A glutamate on a helix of the ribonuclease VapC, from a Geodermatophilaceae bacterium, lay amid arginines and hydrophobic residues at the site facing an antibody Fv. All structures and binding outcomes described here were predicted by computation rather than measured.

Target sequence: MSSRLVVDPSVLVTALCDGGATGAVAREALRGRDDVHAPHLIDVEITHALRGMVRRVLKAAEAGEVLAAALVFPLTRWGLLGLMPRVWELRDTVSAYAGAYVALAEALDAELLTFDDRLHRADGPTCRIRVPG

Starting Fv: VH: DVQLQESGPSLVKPSQTLSLTCSVTGDSVRTKEWSWIRKFPGNRLEYMGYVSSRGKVYYNPSLKSRISITRDTSKNQYYLDLNSVTTEDTATYYCANRYRPYWGQGTLVTVSA VL: DIVLTQSPATLSVTPGNSVSLSCRASQSVLGALHWYQQKSHESPRLLIKFAQFRHSGIPSRFSGSGSGTDFTLSINSVETEDFGMYFCQQNYFDKSTFGGGTKLEIK

Modelled complex:
Amino acid sequence: MSSRLVVDPSVLVTALCDGGATGAVAREALRGRDDVHAPHLIDVEITHALRGMVRRVLKAAEAGEVLAAALVFPLTRWGLLGLMPRVWELRDTVSAYAGAYVALAEALDAELLTFDDRLHRADGPTCRIRVPG
Amino acid sequence: DVQLQESGPSLVKPSQTLSLTCSVTGDSVRTKEWSWIRKFPGNRLEYMGYVSSRGKVYYNPSLKSRISITRDTSKNQYYLDLNSVTTEDTATYYCANRYRPYWGQGTLVTVSA
Amino acid sequence: DIVLTQSPATLSVTPGNSVSLSCRASQSVLGALHWYQQKSHESPRLLIKFAQFRHSGIPSRFSGSGSGTDFTLSINSVETEDFGMYFCQQNYFDKSTFGGGTKLEIK
Repeated sequence: MSSRLVVDPSVLVTALCDGGATGAVAREALRGRDDVHAPHLIDVEITHALRGMVRRVLKAAEAGEVLAAALVFPLTRWGLLGLMPRVWELRDTVSAYAGAYVALAEALDAELLTFDDRLHRADGPTCRIRVPG
Repeated sequence: DVQLQESGPSLVKPSQTLSLTCSVTGDSVRTKEWSWIRKFPGNRLEYMGYVSSRGKVYYNPSLKSRISITRDTSKNQYYLDLNSVTTEDTATYYCANRYRPYWGQGTLVTVSA
Repeated sequence: DIVLTQSPATLSVTPGNSVSLSCRASQSVLGALHWYQQKSHESPRLLIKFAQFRHSGIPSRFSGSGSGTDFTLSINSVETEDFGMYFCQQNYFDKSTFGGGTKLEIK
């Protein structure tokens, strides 16, 4: 079992918001992991995801509580500037948003945990990418 | 485990084309980015170029008129052709994943009459 | 072309002492700078990725720092197995070049 993970917003929001089976899978994938990483971008992306959920499934107060929990979730956060040349190299197969998480995982020799199935199958990344469940 | 193996001639005459093959096992040539690098006598390394997961090529400008990197994804191989060689092209040639840690063992190619 | 200048060309050290190897780029490469070790008759071995990230399996006595144009590889308490050539490489966007290398040898 790798002790080092990179997580994207899909995993963290699901772990914090979804009380059902998918949420349980996300929480289990994070259980016992004490070396979890993300780029600083995750904070913006989580905020954006929760904003969309307020329009559809959550009250604003509930989304605010999830955001507060996500912002204190134990993560080591990284700046992206030094990784951007690699993000650019991935451009033909991976969006810049996903590429930020990929480049960080490649730099850290970490596994990238995501619910994005297209990212899981993408050509280009050299890190292991896993979909929880 | 990813493994890379260079193959091709060890001796090439001046003005000929140097052609090398890299055979890859344990990973897909189609899905990753793959480089050719050479080491001259005297321990100087030169990056020659790479091919992307979409088949796009990027060459060292000093070699651009003479170099070709291609791939055959069905054989899981990629190739180097270096045209019009001179004795100054004598070097150990390596294939490598662009975002290492994987390198071939290297193959010495001598260019002499 | 982005030129990487490594200094010194040769560094003599007694095992147990610490050293720093320099790599300077002719223009910014942001953090796209990597360090390799190459011993005689071996393929290069990746030490440090993206200026500061130690590759899996590399001993903690190796560390990297710097960004932009000035980069340093530090070896804390050099061991006899550390002698050999050290190269920096940049992968700035679609470009790549190597430095001229530093030979680390026993004093």

Numbering runs sequentially along each chain, and residues without a heavy-chain or light-chain label belong to the target. The glutamate, E89, initially met heavy-chain R98 and Y99. The light chain covered P85 and A107, while the heavy chain reached D92 and D123. Each design was compared with the parent, the best design up to that point.

## Light-chain position 95

The light-chain K95R variant was predicted to bind far less tightly than the parent. Neither lysine nor arginine at this CDR-L3 position made steady contact with the target, and the charge was conserved, so the contacts did not explain the loss.

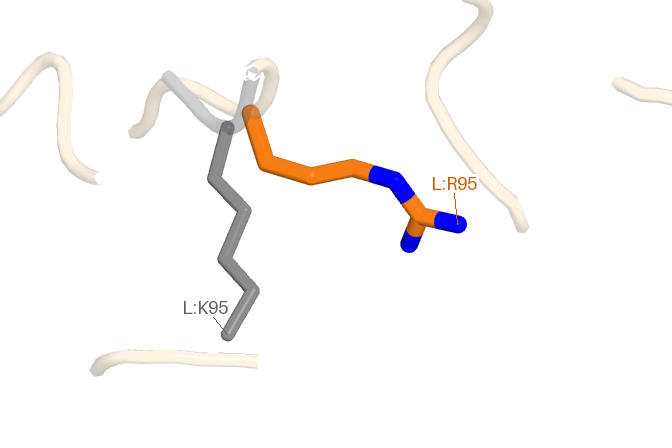
Light-chain K95R, with the old side chain gray and the new one orange; target residues, blue in these close-ups, are too distant to appear here. Here and below, any dashes link polar atoms that lie close in one sampled model; a bond that most other predictions lack is treated as absent in the text.

## Asparagine for serine

Heavy-chain S53N with light-chain S56N was expected to weaken binding. In CDR-H2, either residue only grazed T93, D123 and G124. In CDR-L2, asparagine kept the backbone hydrogen bond to D109 but lost serine's side-chain bond, suggesting that the short hydroxyl suited this carboxylate better. Heavy-chain E33 also lost its salt bridge with R86, so the cause remained uncertain.

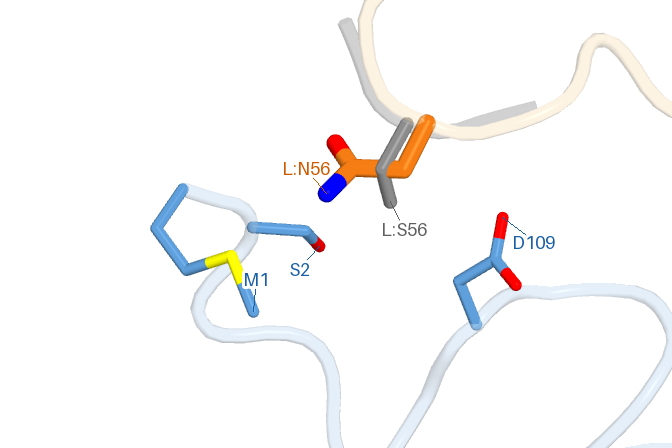
Light-chain S56N with target M1, S2 and D109.

## Light-chain positions 52 and 93

Light-chain Q52P/F93I loosened the predicted hold on the target. The CDR-L2 glutamine had merely brushed W78, and proline made no lasting contact. In CDR-L3, phenylalanine had lain against both P85 and W88, whereas isoleucine reached only W88. Aromatic faces pack well against proline rings, which may explain the decline, although the new proline could also have strained its loop.

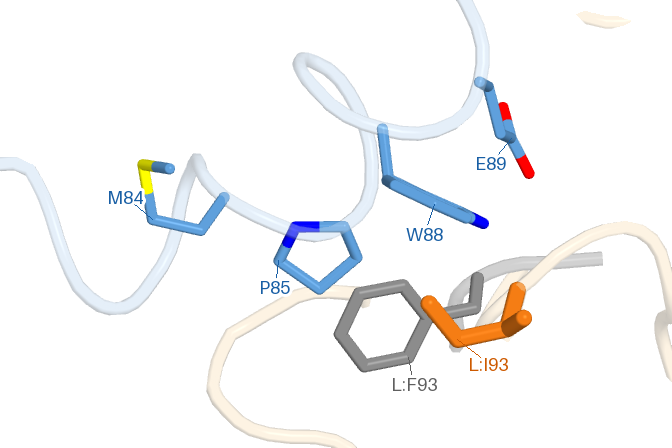
Light-chain F93I with target M84, P85, W88 and E89.

## Heavy-chain position 52

Heavy-chain S52K enhanced predicted binding and was carried into the new parent. The CDR-H2 serine had made no steady contact. The longer lysine donated a hydrogen bond to the backbone of E89, and neighbouring heavy-chain S53 settled against D123. These gains apparently outweighed the lysine's approach to the like-charged R91.

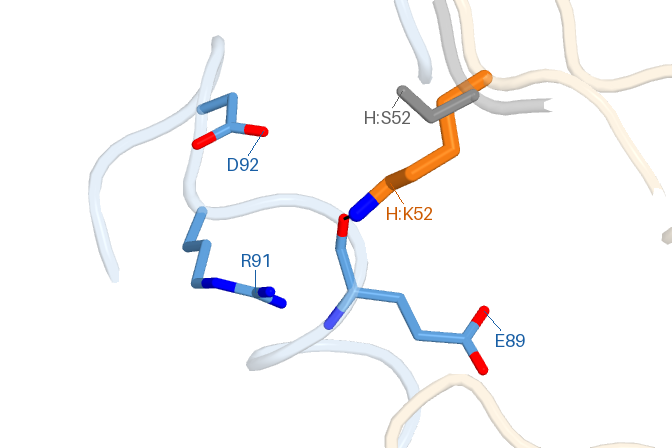
Heavy-chain S52K with target E89, R91 and D92.

## Aspartate and threonine

The variant carrying heavy-chain E33D and light-chain G31T was predicted to bind less tightly than the parent. The CDR-H1 glutamate had formed a salt bridge with R86 while lying close to E89. The shorter aspartate lost the attraction but kept the repulsion, plausibly a poor exchange. The CDR-L1 threonine gained packing and a hydrogen bond with the backbone of G82, while light-chain K49 lost its bond to the backbone of E106.

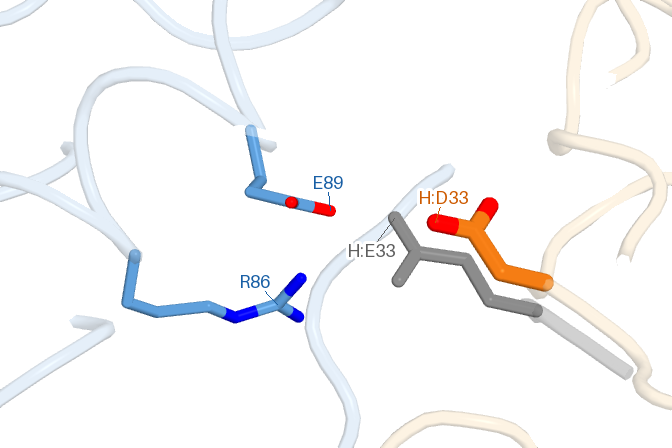
Heavy-chain E33D with target R86 and E89.

## Aromatics near R86

Heavy-chain Y99K with light-chain F50Y was expected to bind more weakly. The CDR-H3 tyrosine had packed against R86 and E89 and hydrogen-bonded to the latter. Lysine gave this up for a salt bridge with E106 and brought a positive charge near R86. The new CDR-L2 tyrosine retained phenylalanine's contacts with L83, R86 and A107. The heavy-chain replacement was therefore the likelier cause, though it was not tested alone.

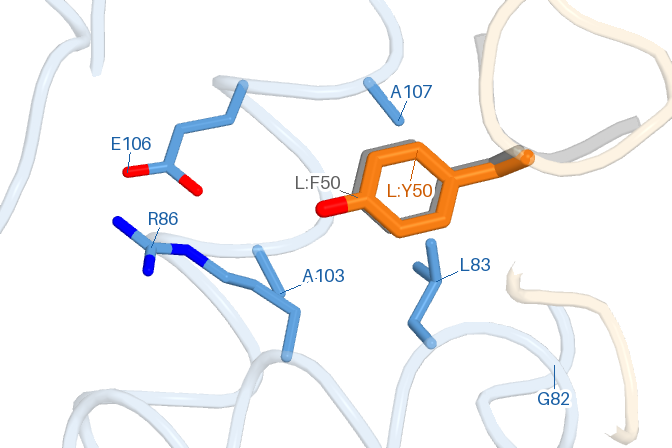
Light-chain F50Y with target residues including L83, R86 and A107.

## Proline and serine

Heavy-chain E33P with light-chain A32S left the predicted hold about as it was, and the parent was retained. Proline gave up both the salt bridge with R86 and the repulsion from E89, resting on T126 instead. The CDR-L1 serine lay against P85 as alanine had. Elsewhere, heavy-chain R54 gained a hydrogen bond to the backbone of D92 and heavy-chain K32 left P125; gains and losses may have cancelled.

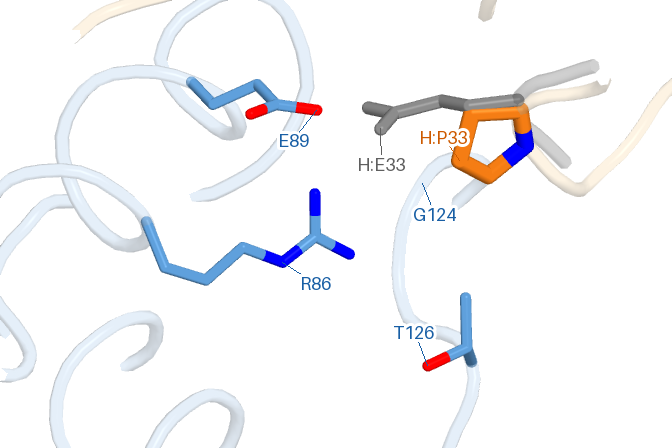
Heavy-chain E33P with target R86, E89, G124 and T126.

## Histidine and leucine

Heavy-chain R98H with light-chain F53L greatly diminished predicted binding. No reliable pose emerged, so the new contacts were unknown. In the parent, the CDR-H3 arginine paired with E89, and the CDR-L2 phenylalanine covered W78, A107 and L108. Histidine is shorter and mostly neutral, and leucine lacks a broad ring, so either could have been responsible.

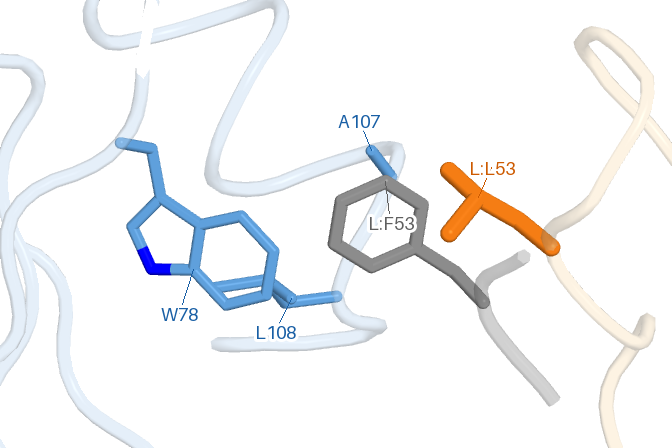
Light-chain F53L with target W78, A107 and L108.

## Light-chain positions 31 and 55

The light-chain G31Y/H55G variant was predicted to bind far less tightly. Tyrosine pressed against G82, which glycine had scarcely reached, and removing the CDR-L2 histidine removed a hydrogen bond to D109. Heavy-chain K32 and Y99 also lost packing on P125 and E89, respectively. Added bulk beside the helix may have shifted the Fv, but the replacements could not be judged separately.

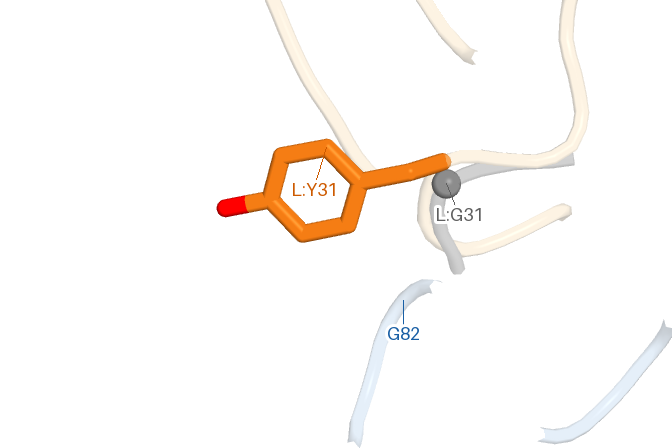
Light-chain G31Y with target G82.

## Light-chain positions 92 and 94

Light-chain Y92F/D94E was expected to weaken binding sharply, and its pose could not be modelled with confidence. In the parent's CDR-L3, tyrosine lay on P85, while aspartate paired with R91 close to E89. Losing a hydroxyl and lengthening an acid are modest changes, so the loop may have depended on precise geometry.

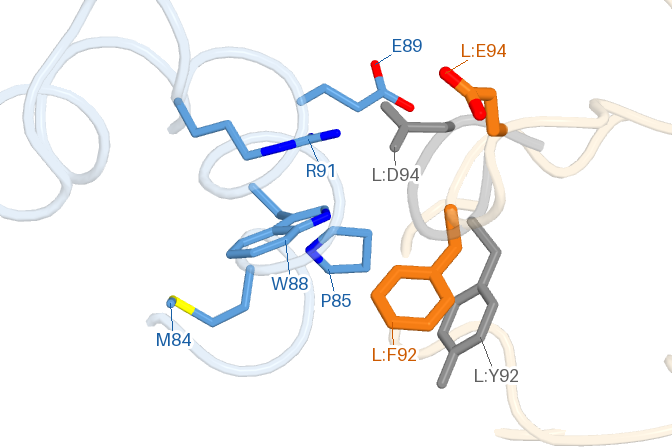
Light-chain Y92F/D94E, laid onto the parent's pose, with target M84, P85, W88, E89 and R91.

## Lysine and phenylalanine

Heavy-chain R98K with light-chain L30F left the modelled hold much looser. Lysine preserved the salt bridge with E89, though it lacks arginine's broad hydrogen-bonding group. The CDR-L1 leucine had touched both L81 and P85, but phenylalanine kept only L81. Poorer fit at either position was plausible, although the contacts hardly accounted for so large a decline.

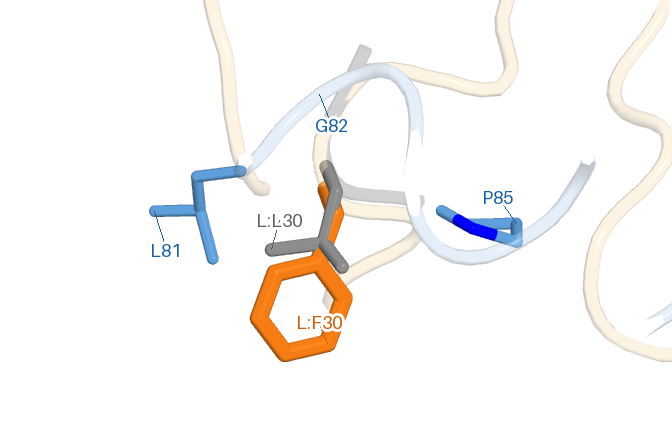
Light-chain L30F with target L81, G82 and P85.

## Heavy-chain 33 and light-chain 55

Heavy-chain E33P with light-chain H55S enhanced predicted binding, and both entered the new parent. Proline again rested on T126, removing the acid between R86 and E89. Serine gave up histidine's hydrogen bond to D109, so the loss of that bond alone probably did not explain the earlier light-chain G31Y/H55G result. Heavy-chain R30 gained packing on D123, and heavy-chain R54 bonded to the backbone of D92. Because the proline had brought no net gain alongside light-chain A32S, the credit belonged to the pair.

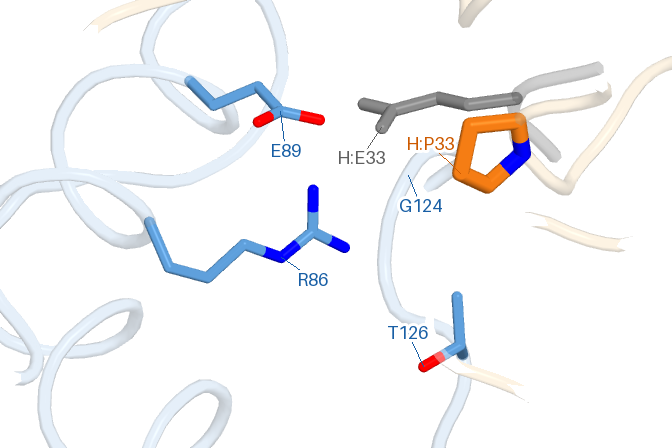
Heavy-chain E33P with target R86, E89, G124 and T126.

## Arginines in CDR-H1 and CDR-L2

The variant with heavy-chain R30S and light-chain R54N was predicted to bind about as tightly as the parent, which was kept. Serine surrendered arginine's packing and salt bridge with D123, while either light-chain residue only skimmed D109. The salt bridge may have been worth little, as is common where water competes for the charges.

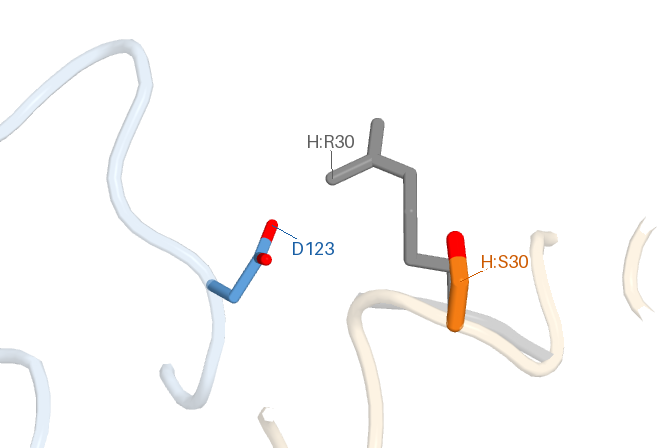
Heavy-chain R30S with target D123.

## Heavy-chain positions 32 and 99

Heavy-chain K32R/Y99R was expected to bind far more weakly. The CDR-H1 arginine kept lysine's packing on P125 and T126 and added a hydrogen bond to the backbone of P125. The CDR-H3 arginine formed a salt bridge with E89 but, like the earlier lysine, placed a positive charge beside R86. Heavy-chain R30 and S53 also lost packing on D123. Although neither was isolated, both basic replacements suggested that neutral tyrosine better suited this mixed-charge surface.

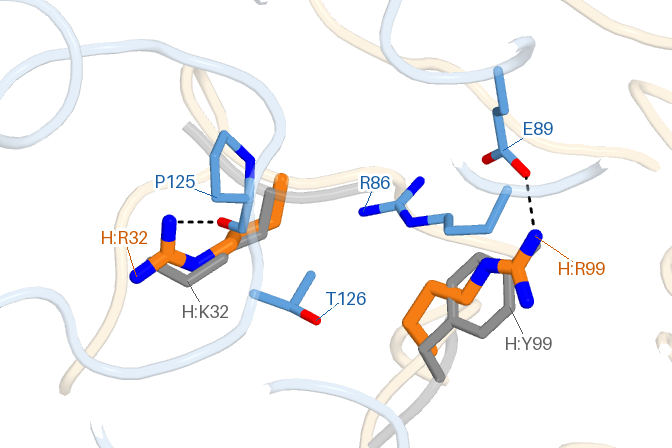
Heavy-chain K32R/Y99R with target R86, E89, P125 and T126.

## Heavy-chain position 54

Heavy-chain R54Q left the predicted hold essentially unchanged and was not adopted. Glutamine kept the contact with T93 but lost arginine's hydrogen bond to the backbone of D92, implying that this CDR-H2 bond contributed little.

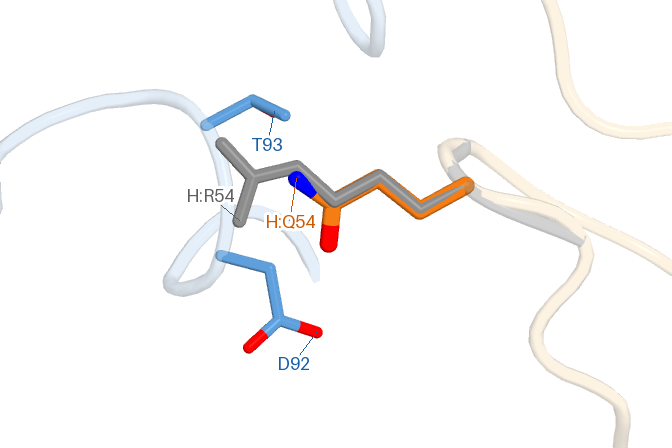
Heavy-chain R54Q with target D92 and T93.

## What the predictions favored

The best design carried heavy-chain E33P/S52K and light-chain H55S. It had a confidently modelled interface and was predicted to bind far more tightly than the starting Fv.

Final Fv: VH: DVQLQESGPSLVKPSQTLSLTCSVTGDSVRTKPWSWIRKFPGNRLEYMGYVKSRGKVYYNPSLKSRISITRDTSKNQYYLDLNSVTTEDTATYYCANRYRPYWGQGTLVTVSA VL: DIVLTQSPATLSVTPGNSVSLSCRASQSVLGALHWYQQKSHESPRLLIKFAQFRSSGIPSRFSGSGSGTDFTLSINSVETEDFGMYFCQQNYFDKSTFGGGTKLEIK

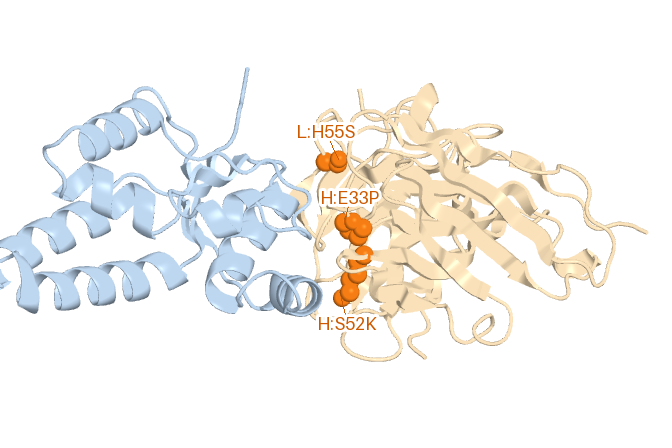
The final complex, with the target pale blue, the binder pale orange and side chains that differ from the start as orange spheres.

Around E89, the predictions favored a lysine at heavy-chain 52 long enough to reach the target backbone, the only improvement traced to a single replacement. They also supported keeping heavy-chain R98 and the neutral aromatic heavy-chain Y99, and pairing proline at heavy-chain 33 with serine at light-chain 55.

On the evidence of paired replacements, P85 was best served by light-chain L30, Y92 and F93, and the W78, A107 and L108 patch by the ring of light-chain F53. Short polar side chains suited R91 and D109, met by light-chain D94 and S56. The arginines at heavy-chain 30 and 54 appeared dispensable.

The predictions argued against a positive charge at heavy-chain 99, a shortened acid at heavy-chain 33 and added bulk at light-chain 30 or 31. They also counselled caution with conservative replacements in CDR-L3, even at light-chain K95, which made no steady contact with the target.